The target is a DUF1934 domain-containing protein from Mycoplasma: MSKKITFVSNINHNGDTQEISFEAAVEITTYEGFTVYEFKEPNMNVMNRIEIAPEYANIFAGPSTINLELNKTIAIQYETPQGILLLDSYLEEMDCTDENNVKFQYTLSQQDQIVGRYNITLKIEG

The starting nanobody, numbered sequentially along its chain: EVQLVESGGGLVQAGGSLRLSCAASGSTFSNNLLRWYRQAPGKQRELVASINGGGSTNYVDSVKGRFTISRDNAENTLYLQMNSLKPEDTAVYYCWDQAHPYVPLEYWGQGTQVTVSS

Predicted starting complex, target first:
Amino acid sequence: MSKKITFVSNINHNGDTQEISFEAAVEITTYEGFTVYEFKEPNMNVMNRIEIAPEYANIFAGPSTINLELNKTIAIQYETPQGILLLDSYLEEMDCTDENNVKFQYTLSQQDQIVGRYNITLKIEG
Amino acid sequence: EVQLVESGGGLVQAGGSLRLSCAASGSTFSNNLLRWYRQAPGKQRELVASINGGGSTNYVDSVKGRFTISRDNAENTLYLQMNSLKPEDTAVYYCWDQAHPYVPLEYWGQGTQVTVSS
């Protein structure tokens, strides 16, 4: 009855690579043309909401939003305990043809320099 | 808020052992990459050891065979077992956690002093 998400983030920060992954119970809904994935991130115990469309993604994880649009630079302000990060987002790839197996890749930049590249996979079972 | 707190530092004679602990609050370590760094007076902070979510470890050459990094996800704690300590191991040791899956955030502990006397 309940669905499960397997979340993977493959991260590159200036050549340093990392993988963050977890499984969680997920609620999947539709909102204004987006497929919406809501789940509790188990490491920080914070609700995540990821909105997915063919050319867009919005990530809500805490007080701030990461807005992504395919092949477009978007300025974002991300609140952290240490202050506000001023970042430019850029969605490089989106594969959401199967809502049970979503993959997207984006960069975050500061002052025209990439500070991170993220490959996100959302796999749904149940 | 994610907070990392180191403990277990102190003064020890050369050849001795110490075990450092790093406890996390506000998050769990789970599959995160975790590291120990150290900074000796007048030097840059350097990587000492790392452990990934699968348990694979890496060490700087100067501590191989003497230091062991480990994690206990049930206790939400990272450890560094330091054996055969040398005066050149004297430093402030810092816990590090790459906890955020979406933005370039990393978390540091406050540090714990390790002093190795001859």

All structures and outcomes here are computed, so each verdict comes from a prediction and none from an assay.

Is Y102E predicted to disrupt the binder's association with the target? Yes, association weakens. In CDR3, the binder's Y102 nestles among target residues F7, N48, I50, I59, A61 and I66, hydrogen bonding to N48 and, through its backbone, to the target's Y106. With glutamate, no reliable pose emerges, probably because a charge is costly to bury in such a greasy pocket. The starting design remains the reference, our best so far.

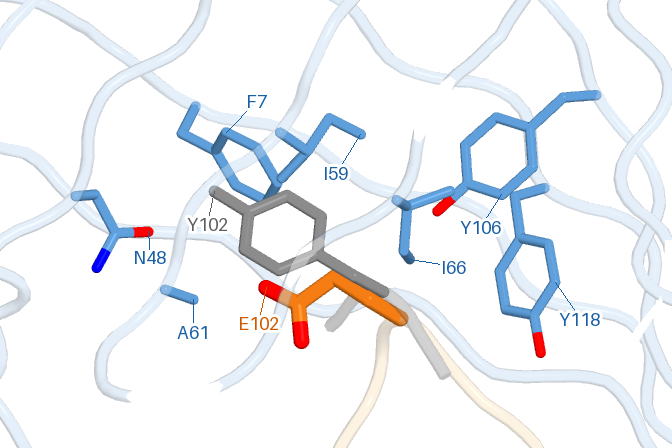
Y102E near target F7, N48 and I59, with the old side chain in gray, the new one in orange and target residues in blue. Throughout, dashed lines are the polar contacts of just the one model drawn; a bond that most other predictions lack is treated as absent in the text.

Would you expect P101V to help this binder engage the target? No, modelled engagement seems unaffected. Like proline, valine at this CDR3 position rests against target F7 and I20 and makes a backbone hydrogen bond to S9, although the binder's H100 loses touch with target M44. Either compact, nonpolar side chain appears to serve, and P101 stays.

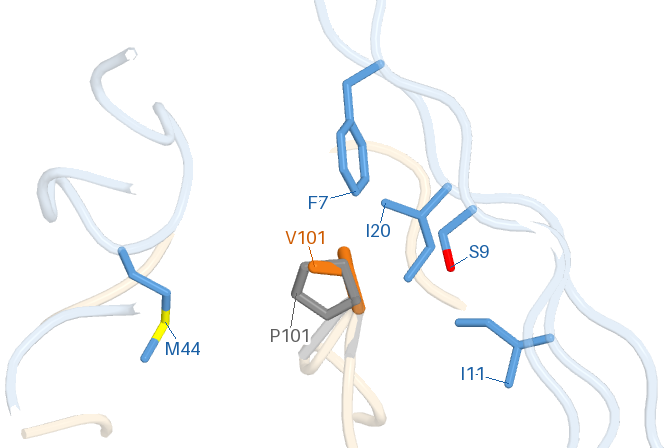
P101V with target F7, S9 and I20.

Is the T28L variant predicted to bind better, worse or the same as the reference? About the same. In CDR1, threonine hydrogen bonds to target N43, whereas leucine simply leans on it. The exchange looks roughly even, and it is not kept.

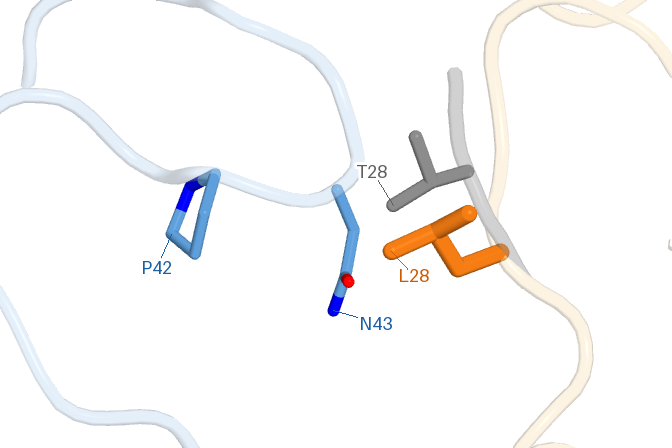
T28L beside target P42 and N43.

In what direction, if any, would Q98W, P101L and V103P together move predicted binding? Downward. In the reference's CDR3, Q98 touches target Q18 and bonds to it through the backbone, P101 meets F7 and I20, and V103 sits against I66, Y78 and L108. The variant cannot be placed with confidence. Added bulk or a proline-constrained backbone could be responsible, but we can't single out one mutation, and none is kept.

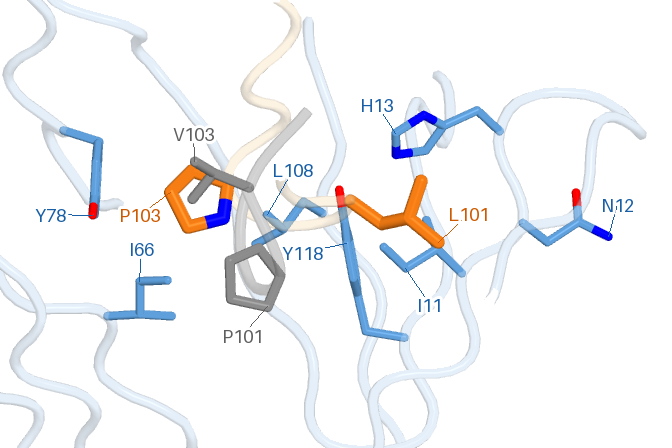
P101L and V103P overlaid on the reference pose, near target I11, I66, Y78 and L108.

Does Y102Q disrupt the modelled association? Yes, it does. Glutamine is uncharged, yet it too leaves the binder without a dependable pose. Charge alone therefore seems insufficient to explain the glutamate result: the pocket around target F7, I50 and I59 probably needs a broad, nonpolar ring. Y102 stays.

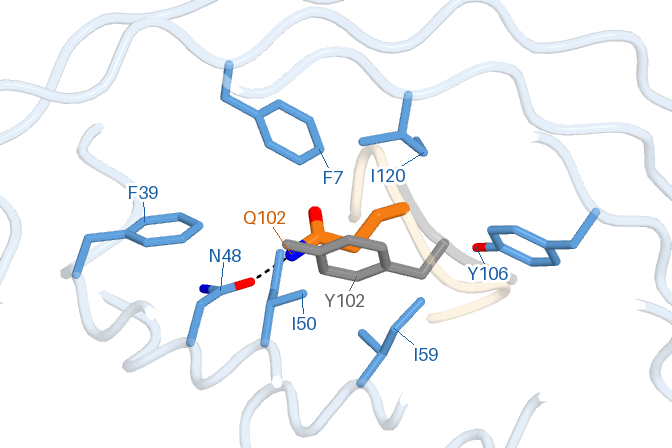
Y102Q among target F7, N48, I50 and I59.

Would you expect T28K to help engagement? Yes, the prediction says it should. Threonine's hydrogen bond to target N43 gives way to a bond between the two backbones, and lysine also lies against N43. Leucine offered packing alone with no gain, so having both interactions may be what matters. The T28K variant becomes the reference.

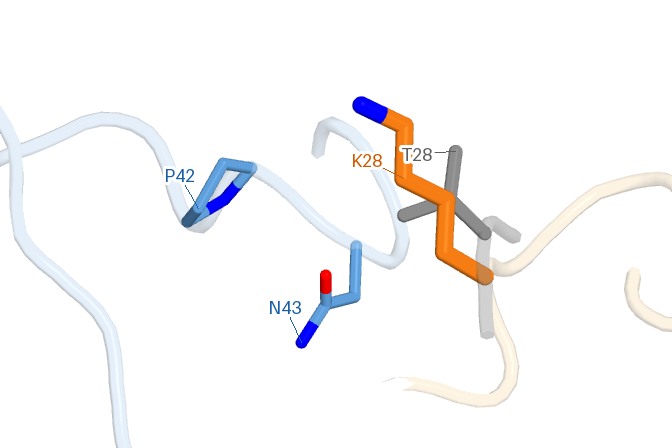
T28K beside target P42 and N43.

How does Y102F compare with the reference for predicted binding? It is worse. Phenylalanine stays in the pocket and keeps the backbone bond to target Y106, but it loses contact with N48 and I66 while reaching I120. The binder's N31 also shifts its hydrogen bond to the backbone of target S21. The ring seems enough to hold the pose, with the missing hydroxyl bond to N48 a likely cost. The mutation is set aside.

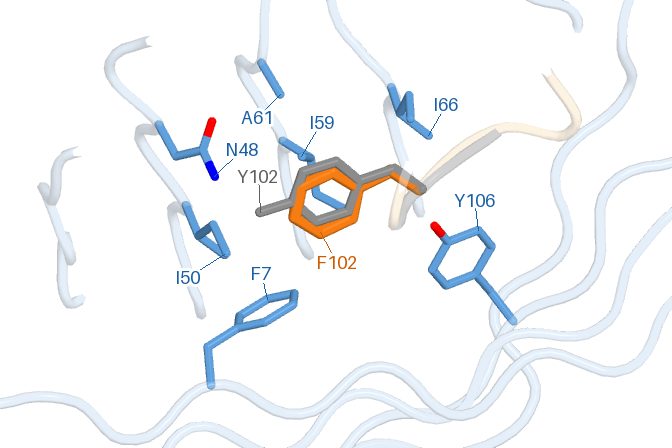
Y102F among target F7, N48, I59 and Y106.

Which way, if any, would Q98L, Y102F and Y107M move computed binding? Sharply downward. These CDR3 mutations alter the residue whose backbone bonds to target Q18, the pocket tyrosine, and the ring touching target M44. No convincing pose remains. Y102F alone preserved one, which suggests that the other mutations contribute, separately or in combination. The reference is unchanged.

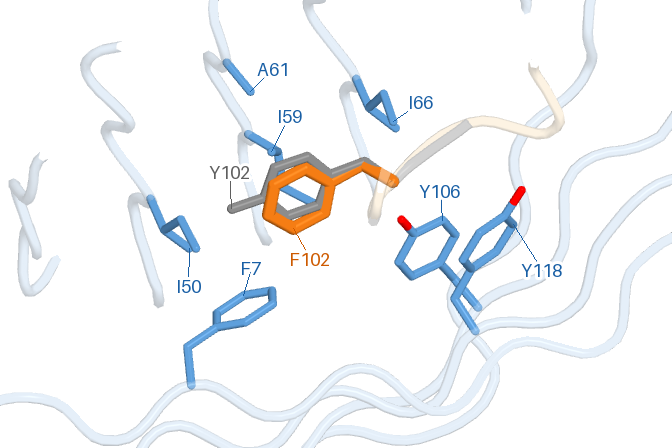
Y102F from this triple variant, with target F7, I50, I59 and Y106.

Is H100S predicted to disrupt association? Yes, association suffers. This CDR3 histidine hydrogen bonds to target Y78, while the shorter serine only grazes I11 and I20. Three other binder contacts also go: N31 to target S21, Q98's backbone to Q18, and Y107 to M44. In this setting, histidine may help position the surrounding loops, and it is retained.

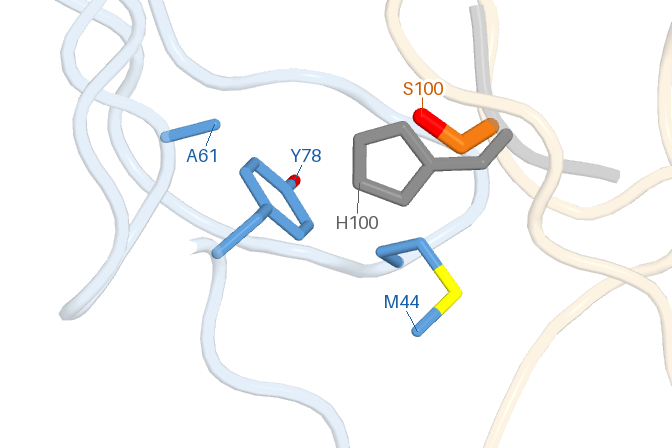
H100S near target M44, A61 and Y78.

Would you expect L33N, H100S and Y102F together to help the binder engage? Yes, modelled engagement improves. In CDR1, L33's packing against target Q18 is replaced by a hydrogen bond from N33 to the backbone of E19. S100 makes only glancing contacts, and F102 fills the pocket without bonding to N48. Elsewhere, the binder's V2, S30 and N31 gain contacts with target P81, M44 and F22 respectively, while K28 lets go of N43 and N31 loses its bond to S21.

H100S and Y102F each hurt on their own, so context matters. Asparagine may suit the exposed backbone of a target strand and let the binder settle differently, but L33N is never tested alone, so the credit belongs to the set. All three enter the new reference.

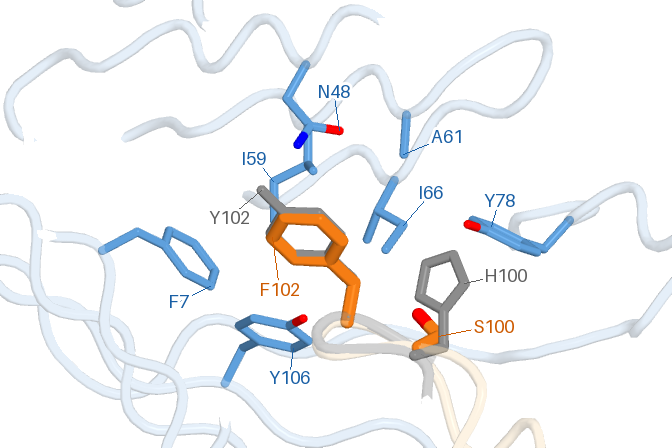
Y102F and H100S with target F7, N48, Y78 and Y106.

Is the variant with R35V, S100L and L105Q predicted to be better, worse or the same? Much worse. In the reference, CDR1's R35 forms a salt bridge with target D16 and touches Q18, S100 makes little contact, and CDR3's L105 rests on target T80. The variant has no trustworthy pose. Losing the charge pair, crowding position 100 or making position 105 polar could each play a part, and all three are dropped.

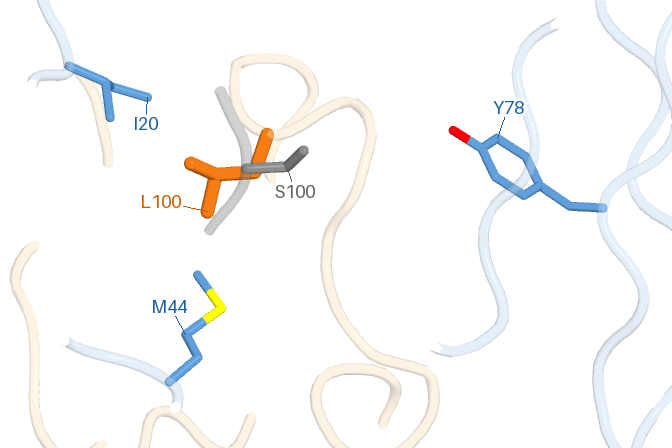
S100L near target I20, M44 and Y78.

In what direction would R35Y alone move predicted binding? Steeply downward, again with no reliable pose. Tyrosine is large and can hydrogen bond, but it cannot replace arginine's positive charge opposite target D16. That points to the salt bridge as an anchor, although a poorly fitting ring could also contribute. R35 stays.

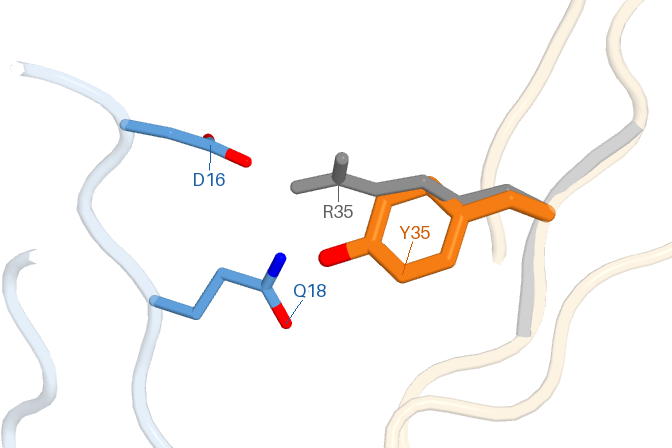
R35Y overlaid on the reference pose, beside target D16 and Q18.

Does Q98T disrupt the computed association? Yes, it weakens it. Threonine still touches and hydrogen bonds to target Q18, but it no longer reaches I20. The binder's R35 and W96 also lose their packing against Q18, and N31 parts from target F22. Glutamine's extra length seems to support this cluster of contacts, so it remains.

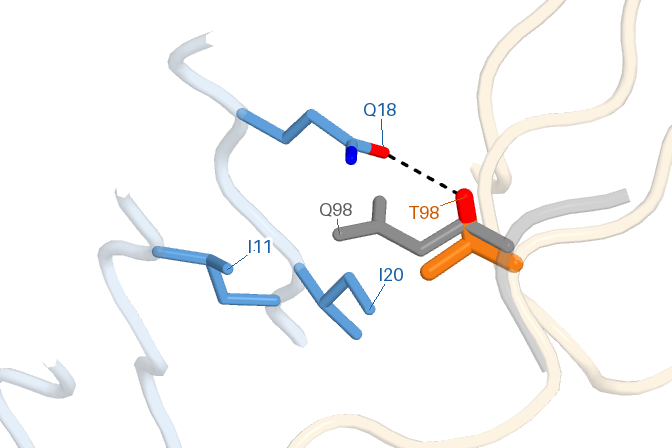
Q98T with target I11, Q18 and I20.

Would you expect P104I to help engagement? No, it is predicted to hinder it severely. This CDR3 proline sits against target L87 and V115, and with isoleucine the binder finds no convincing placement. Both residues are nonpolar, so the likelier explanation is proline's compact shape or its hold on the loop's backbone. P104 is kept.

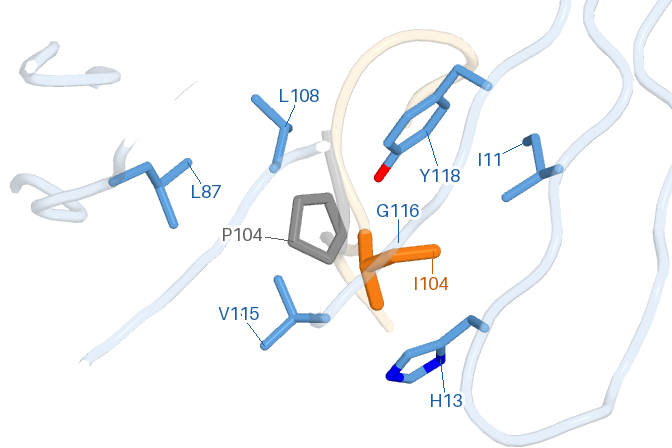
P104I near target H13, L87 and V115.

Is the E106Q variant better, worse or the same in predicted binding? Much better. The binder's E106, in CDR3, has no consistent target contact, whereas glutamine hydrogen bonds to target H13. F102 also gains contact with target I120, although R35 and W96 stop packing against Q18 and V103 loses a backbone bond to target Y118. The new bond, perhaps helped by removing an unpaired charge, plausibly outweighs those losses. This variant becomes the reference.

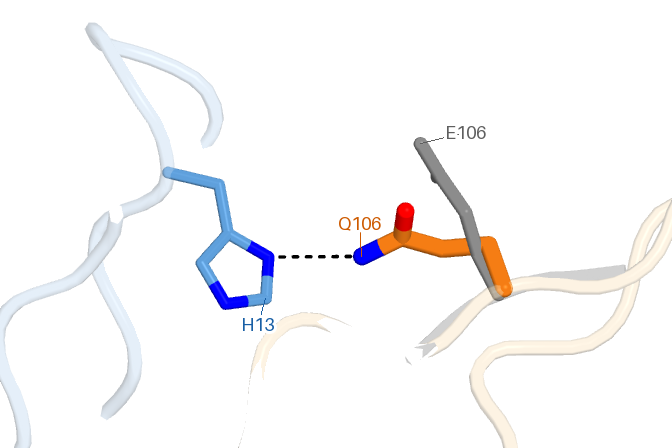
E106Q beside target H13.

The best design overall carries T28K, L33N, H100S, Y102F and E106Q. It has a confidently modelled interface and is predicted to bind far better than the start: EVQLVESGGGLVQAGGSLRLSCAASGSKFSNNNLRWYRQAPGKQRELVASINGGGSTNYVDSVKGRFTISRDNAENTLYLQMNSLKPEDTAVYYCWDQASPFVPLQYWGQGTQVTVSS

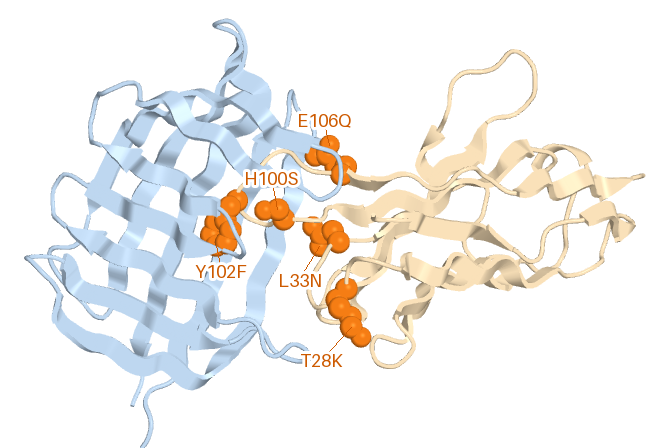
The final complex, with the target in pale blue, the binder in pale orange and side chains that differ from the start as orange spheres.

For this target, the predictions favor a nonpolar CDR3 tip supported by polar contacts. Binder position 102 needs an aromatic ring for the pocket lined by target F7, I50, I59 and A61. Around it, the favored design has a compact nonpolar residue at 101, valine at 103 against target I66, Y78 and L108, and proline at 104 against L87 and V115. The polar support comes from arginine at 35 for target D16, glutamine at 98 for Q18, and neutral glutamine at 106 for H13.

The predictions argue against glutamate or glutamine at 102, giving up R35 or P104, and shortening Q98. They favor serine at 100 and phenylalanine at 102 only as a set with asparagine at 33. Lysine at 28 helps when introduced but later loses its contact, so each choice is best judged alongside the rest of the design.